An arginine on one of the target's helices met acidic side chains from two helices of the starting binder. The target was a nitroreductase from an unclassified Actinomycetota bacterium, possibly one domain of it, and the binder was a 66-residue helical minibinder. All structures and binding effects here came from computation, not measurement.

Target: MPVGNFLVGGVLRSPMHRVMSQSLLLLTFQGHRTGKDYTFPVAYTRFGPDELVVLAGRPEGKTWWTNMRGGMPVRIRLAGREFEGDARLVKGEEAVPRLNAYLEKRPRAAKAMGVMPGPDGEFPREGLAALAAKVPVVSIRLRTGGQALS

Starting binder: DDLDYEQFREMFSEMLKGLDEEDAEYFQDEFDSISEEKIRSFVEEAAKDGGDPEEIFEEFIFRYLI

The predicted pose of the binder on its target:
Amino acid sequence: MPVGNFLVGGVLRSPMHRVMSQSLLLLTFQGHRTGKDYTFPVAYTRFGPDELVVLAGRPEGKTWWTNMRGGMPVRIRLAGREFEGDARLVKGEEAVPRLNAYLEKRPRAAKAMGVMPGPDGEFPREGLAALAAKVPVVSIRLRTGGQALS
Amino acid sequence: DDLDYEQFREMFSEMLKGLDEEDAEYFQDEFDSISEEKIRSFVEEAAKDGGDPEEIFEEFIFRYLI
Repeated sequence: MPVGNFLVGGVLRSPMHRVMSQSLLLLTFQGHRTGKDYTFPVAYTRFGPDELVVLAGRPEGKTWWTNMRGGMPVRIRLAGREFEGDARLVKGEEAVPRLNAYLEKRPRAAKAMGVMPGPDGEFPREGLAALAAKVPVVSIRLRTGGQALS
Repeated sequence: DDLDYEQFREMFSEMLKGLDEEDAEYFQDEFDSISEEKIRSFVEEAAKDGGDPEEIFEEFIFRYLI
């Protein structure tokens, strides 16, 4: 099976292909308990030059994010390119700015999660902190090896 | 550009082609466990609320799959 060709086909013949490949990545990691590789499509946001942020949407029903509590190596496929990185679960004060960066680009998602920007366009810190306590925030630090994001 | 259910299914099928067979089967099963009516309603409401196809697809993945 060709890896990284999930954008091939009908979608590739439209402007939508460029938009999709900039909003989703394939996250691959080895599960601690099974030893198997798992690949998930997840939305992401850049947080600095070498970091990506993703969220776990169904933390009660899925456990993939728990593998990242102590940090773990991952591979990602992003815009047709592959990168290696280290994923970790972030909490508390550290999670707030990352969640902010993720939601700033996704006002619809923020609203659905109960967080609305104030008049200055900024999300209230207390709202972000409360959300960060409920939604797992995963930070992926890319390993620099001559490949750069986009 | 109003994303419809058939176009949404095509986007989902294209996503699956990027996964190995076991992962693709898992996500196909998860998708199939959601009623067509629920998916159609989700796509229609998100499009009417101003979501573009990428946003709608991301929100679906987030809400229902991961």

Each mutant was compared with the parent sequence, the best design up to that point. Every swap was in the binder.

## Mutant 1: E22W

With E22W, the binder likely ranked below the parent sequence in predicted binding. Glu22, on helix 2, had grazed the target's Lys36. Tryptophan exchanged a complementary charge for a bulky ring, but the complex could not be modelled reliably, so the cause stayed uncertain.

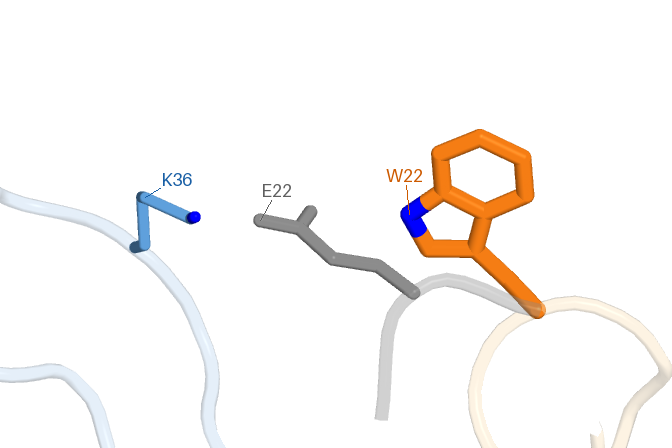
E22W beside Lys36, with the old side chain gray, the new one orange and target residues blue. The close-ups each come from a single predicted structure, whose polar contacts are dashed; only those that persist from model to model count as bonds in the text.

## Mutant 2: I66V

Carrying I66V, the binder was predicted to bind more strongly than the parent sequence. C-terminal Ile66 had rested against the target's Phe40 and Val42. Valine lost Phe40 but kept Val42 and the backbone hydrogen bonds to the target's Gly57, Arg58 and Trp64. The shorter branch may have fitted more easily. I66V was carried forward.

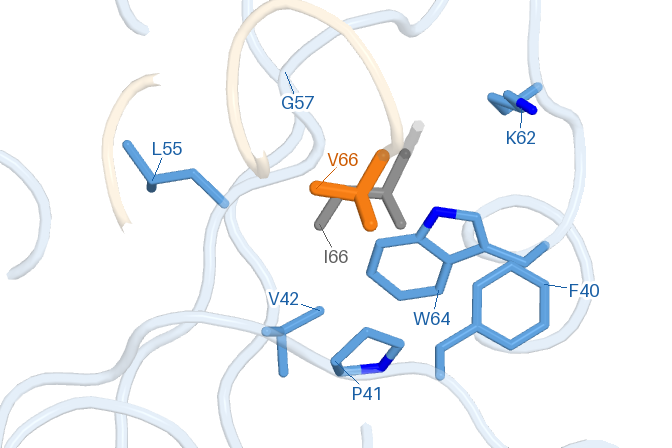
I66V among the target's Phe40, Val42, Gly57 and Trp64.

## Mutant 3: D20S

D20S seemed inconsequential for predicted binding. Neither aspartate nor serine at this loop position made lasting contact with the target, and the parent sequence stood.

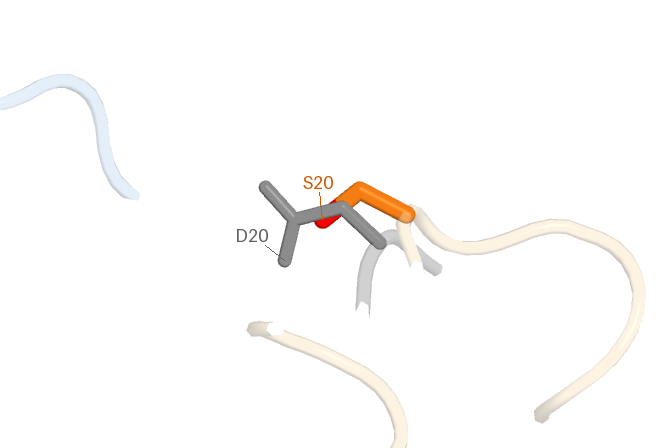
D20S, with no target residue near enough to draw.

## Mutant 4: D20S+E54G

When D20S+E54G was assessed, the binder outperformed the parent sequence in predicted binding. Position 20 remained out of contact. Glu54, on helix 4, had paired with the target's Arg18 and leaned on Val19, and glycine did neither. Since D20S alone had been neutral, E54G probably supplied the gain, though lost contacts did not explain it. Both swaps were kept.

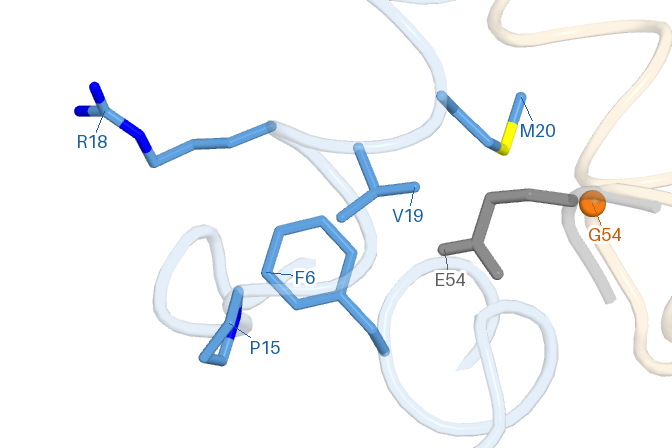
E54G near the target's Arg18, Val19 and Met20.

## Mutant 5: D23A

With D23A, the binder was predicted to rank below the parent sequence. Asp23, on helix 2, had lain against the target's Thr39, which alanine only brushed. A longer, polar side chain apparently suited this strand better.

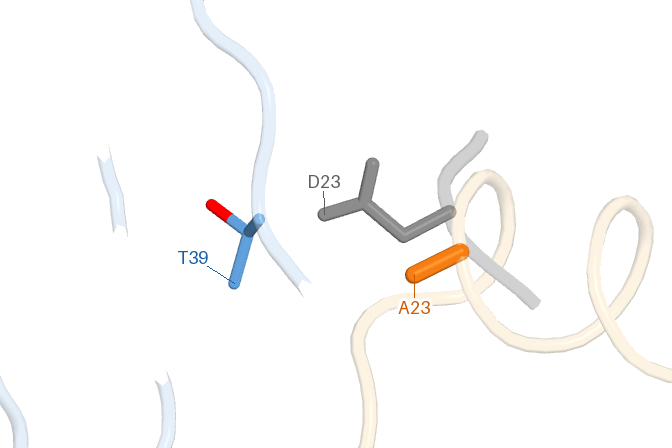
D23A beside the target's Thr39.

## Mutant 6: G18I+G50L

Carrying G18I+G50L, the binder formed a far weaker predicted interaction than the parent sequence. Both glycines had been marginal to the interface. Ile18 now met the target's Met20 and Leu26, and Leu50 met its Arg108. However, the binder's Arg63 came near the like-charged Arg108, and its Glu58 lost a hydrogen bond to the target's Ser23. The added bulk may have disturbed the fit, but neither swap could be singled out.

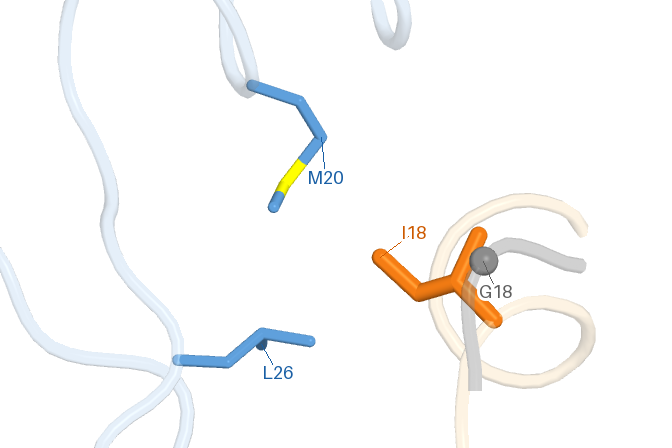
G18I next to the target's Met20 and Leu26.

## Mutant 7: E58A

E58A appeared favorable to predicted binding. Glu58, on helix 4, had hydrogen-bonded to the target's Ser23, touched Ala43 and formed a salt bridge with Arg106. Alanine nestled against the target's Ser23 and Leu24, and the binder shifted. Its Glu55 took over the bonding to Ser23 and Arg106, while Val66 left the target's Val42. The small side chain probably let the helix settle more favorably. E58A joined the parent sequence.

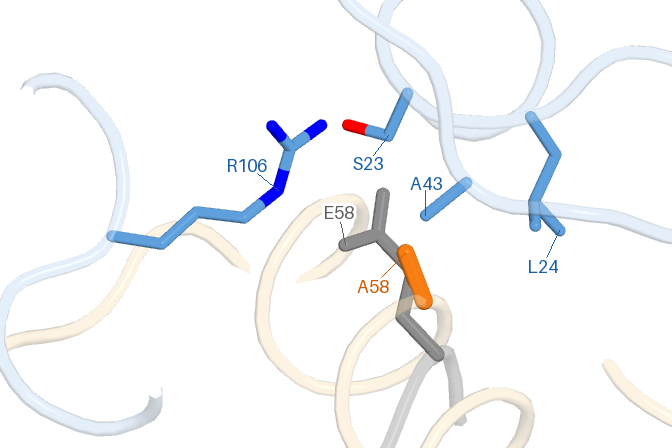
E58A among the target's Ser23, Leu24, Ala43 and Arg106.

## Mutant 8: L65A

On assessment, L65A fell far short of the parent sequence in predicted binding. Leucine and alanine both only skimmed the target's Arg58 and Lys62, so direct contacts explained little. The binder's Ile61 lost the target's Leu24, although Glu14 and Val66 gained contacts. Leu65 may have braced the end of helix 4.

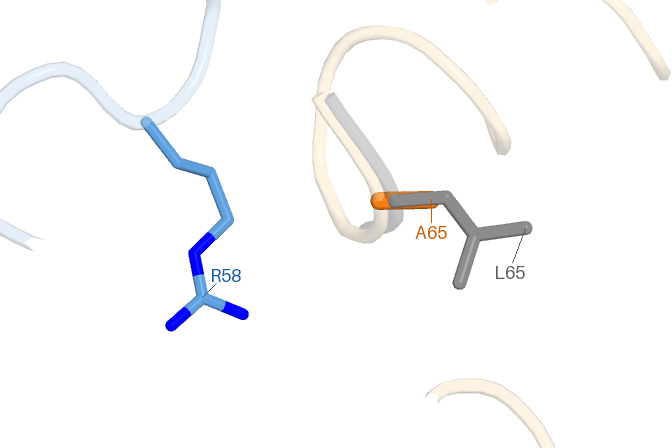
L65A near the target's Arg58.

## Mutant 9: Y26E+E45S

With Y26E+E45S, the binder likely ranked below the parent sequence in predicted binding. Tyr26, on helix 2, had hydrogen-bonded to the target's Lys62, whereas glutamate found no stable partner despite its opposite charge. On helix 3, Ser45 hydrogen-bonded to the target's Arg108, which Glu45 had hardly reached. Losing tyrosine's reach was a plausible cost, but the swaps were not separated.

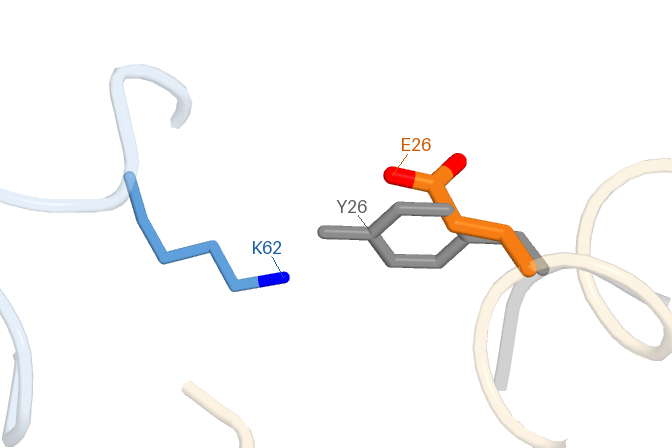
Y26E near the target's Lys62.

## Mutant 10: A58M

Carrying A58M, the binder was predicted to bind much more weakly than the parent sequence. Alanine had sat against the target's Ser23 and Leu24, while methionine spread across Val19, Leu24 and Ala43. The binder's Glu55 lost its hydrogen bonds to Ser23, and Met11 parted from the target's Met20. With glutamate also inferior to alanine, this position seemed to lack room for long side chains.

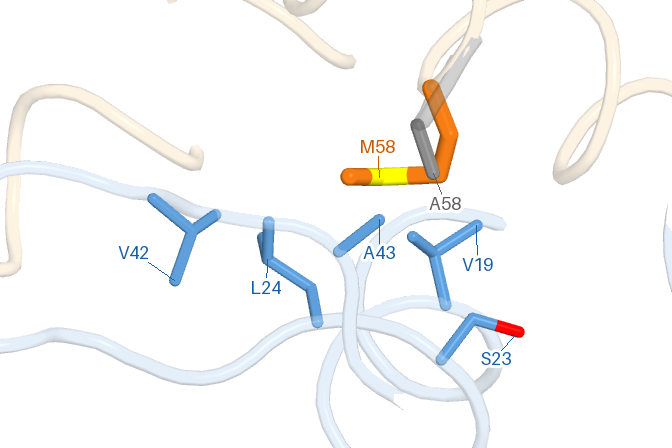
A58M among the target's Val19, Ser23, Leu24 and Ala43.

## Mutant 11: D23A

D23A, placed in the newer parent sequence, seemed strongly unfavorable to predicted binding. Here Asp23 had accepted a hydrogen bond from the backbone of the target's Thr39. Alanine could not, and the binder's Leu19 also left Thr39. Losing that bond may explain why the cost was larger than in mutant 5.

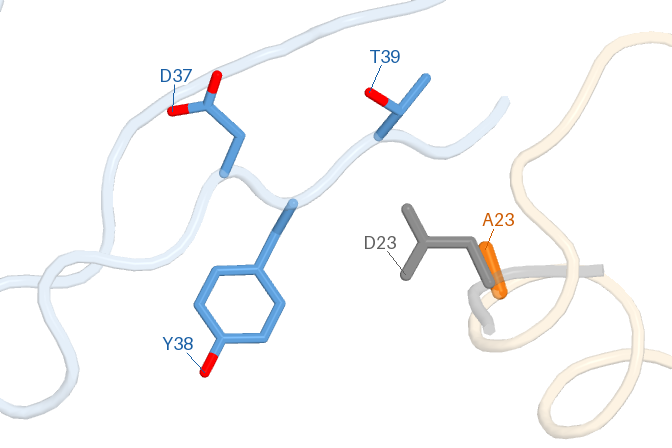
D23A beside the target's Asp37, Tyr38 and Thr39.

## Mutant 12: D23N+F27Y

When D23N+F27Y was assessed, the binder greatly underperformed the parent sequence in predicted binding. Asn23 kept the bond to the backbone of the target's Thr39, and Tyr27, like phenylalanine, covered Phe40 and Pro41. The binder's Val66 even regained backbone bonds to the target's Gly57 and Arg58. Contacts therefore left the drop unexplained, and either the lost charge or the added hydroxyl could have mattered.

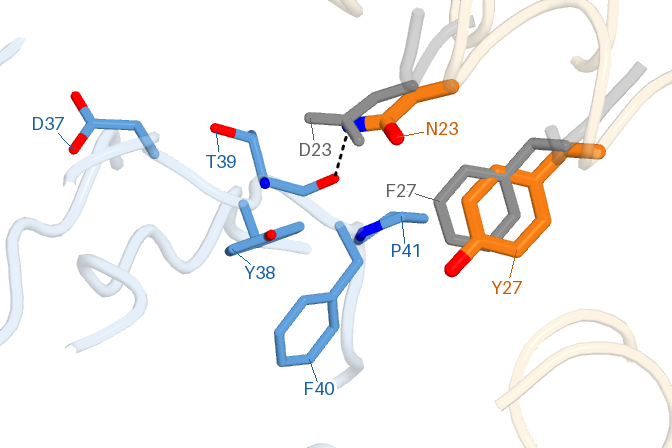
D23N+F27Y along the target's Thr39, Phe40 and Pro41.

## Mutant 13: I61V

With I61V, the binder likely ranked alongside the parent sequence in predicted binding. Both branched side chains, on helix 4, reached the target's Leu24 and Pro41, so the extra carbon appeared dispensable. The swap was not kept.

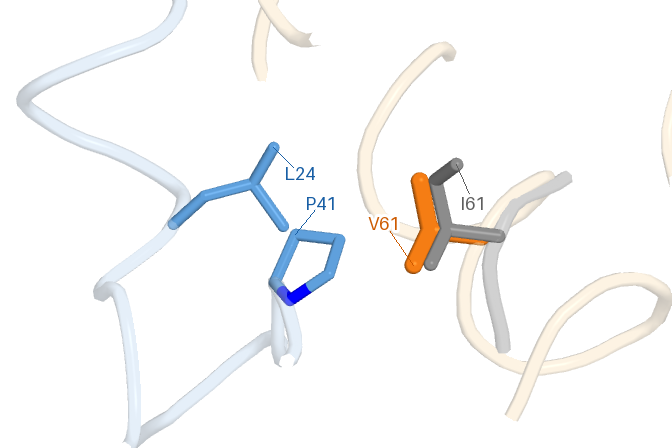
I61V against the target's Leu24 and Pro41.

## Mutant 14: M15G

Carrying M15G, the binder formed a far weaker predicted interaction than the parent sequence. Met15, on helix 1, had pressed against the target's Pro41. Glycine removed that nonpolar side chain and may have loosened the helix, but no trustworthy arrangement of the complex emerged.

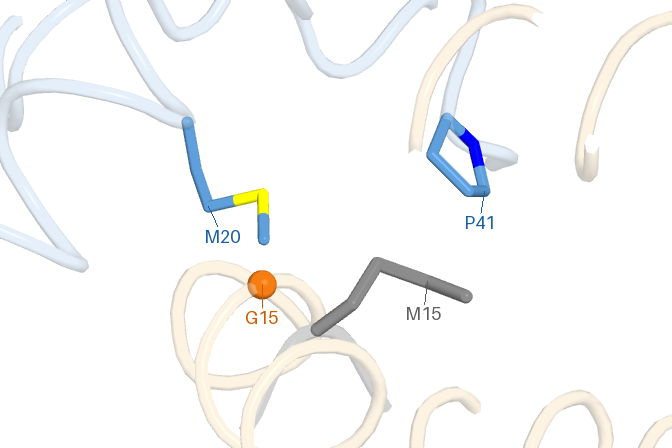
M15G near the target's Met20 and Pro41.

## Mutant 15: E59Q

E59Q appeared highly unfavorable to predicted binding. Glu59, on helix 4, had lain along the target's Arg108 in a salt bridge, whereas glutamine only grazed Ala109. Because the two side chains are nearly the same size, charge was probably what mattered.

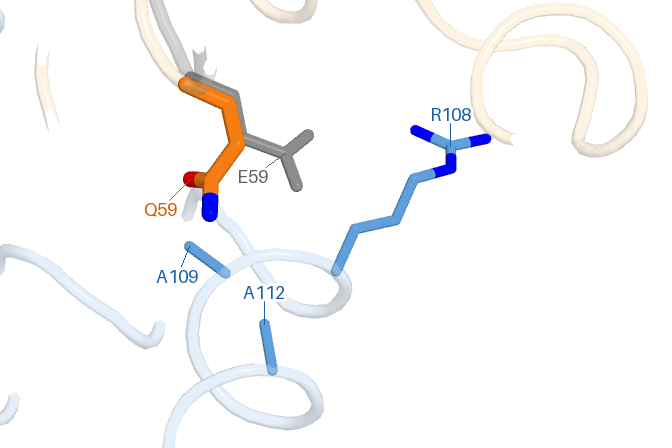
E59Q near the target's Arg108, Ala109 and Ala112.

## Mutant 16: D29E

On assessment, D29E performed like the parent sequence in predicted binding. Neither acid at this helix 2 position engaged the target consistently, and Asp29 stayed.

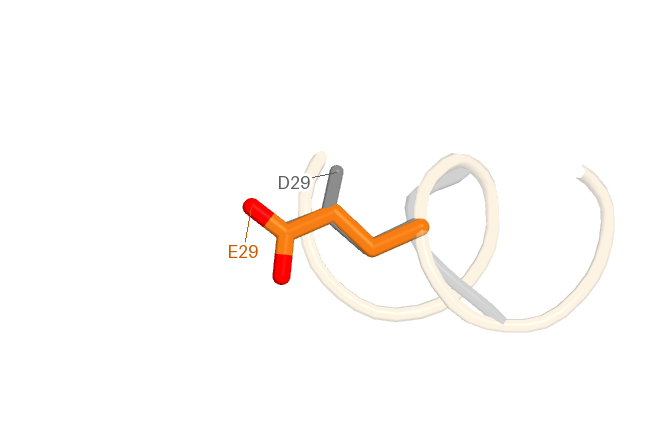
D29E, with no target residue within drawing range.

## Mutant 17: M15S

With M15S, the binder was predicted to rank far below the parent sequence. Serine lost methionine's contact with the target's Pro41, only brushed Met20 and Leu26, and left the binder repositioned. Together with the glycine result, this suggested a need for nonpolar bulk here.

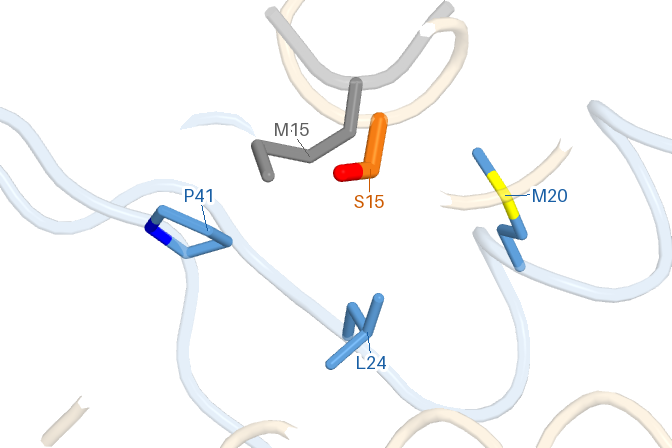
M15S near the target's Met20, Leu24 and Pro41.

## Mutant 18: F62H

Carrying F62H, the binder matched the parent sequence in predicted binding. On helix 4, histidine occupied phenylalanine's place against the target's Leu55, Gly57 and Met113. A flat ring seemed sufficient, even a more polar one. Phe62 stayed.

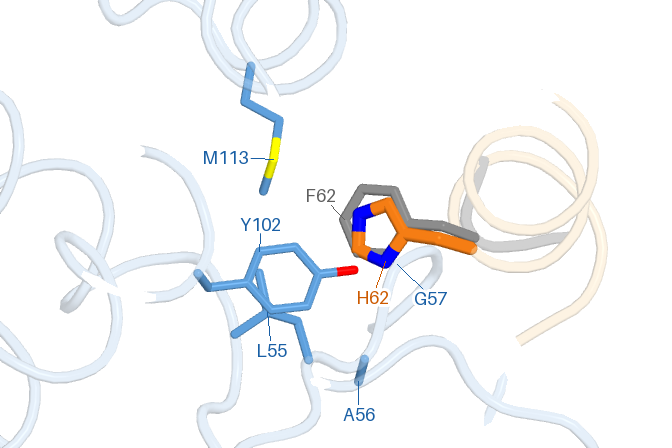
F62H among the target's Leu55, Gly57, Tyr102 and Met113.

## What this target wanted

The best design carried D20S+E54G+E58A+I66V. It was predicted to bind far better than the starting binder, with a confidently modelled interface.

Final binder: DDLDYEQFREMFSEMLKGLSEEDAEYFQDEFDSISEEKIRSFVEEAAKDGGDPGEIFAEFIFRYLV

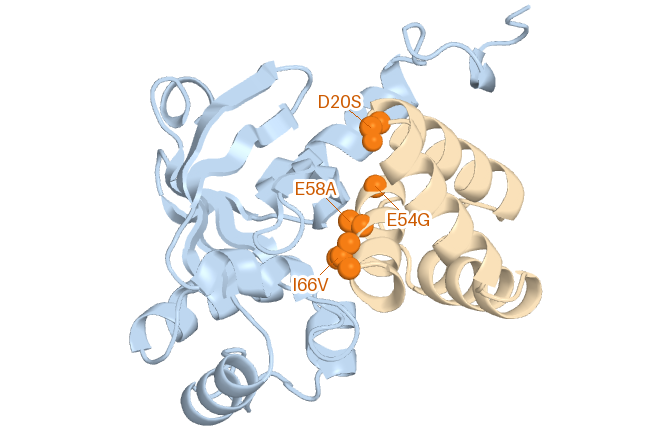
The final complex, with the target pale blue, the binder pale orange and side chains differing from the start as orange spheres.

The predictions favored a nonpolar center. The binder's Met15, Phe27 and Ile61 gathered around the target's Pro41, while Met11, Leu19 and Phe57 extended the surface over the target's Met16, Met20, Leu24 and Leu26. Position 15 needed bulk, position 61 accepted isoleucine or valine, and position 62 accepted phenylalanine or histidine.

Around that center, they favored aspartate at binder position 23 for the backbone of the target's Thr39, and glutamate at 59 for its Arg108. The binder's Glu55 bonded to the target's Ser23 and Arg106, Glu22 paired with its Lys36, and Tyr26 and Glu30 held its Lys62. Smaller side chains did better at binder positions 58 and 66, and probably 54, while 20 and 29 tolerated the swaps tried.

The predictions argued against long side chains at 58, tryptophan at 22, trimming Met15, Asp23 or Leu65, and neutralizing Glu59. G18I+G50L, Y26E+E45S and D23N+F27Y were disfavored as pairs. Added contacts alone did not signal better predicted binding, and the gains all came from mutants with shorter side chains.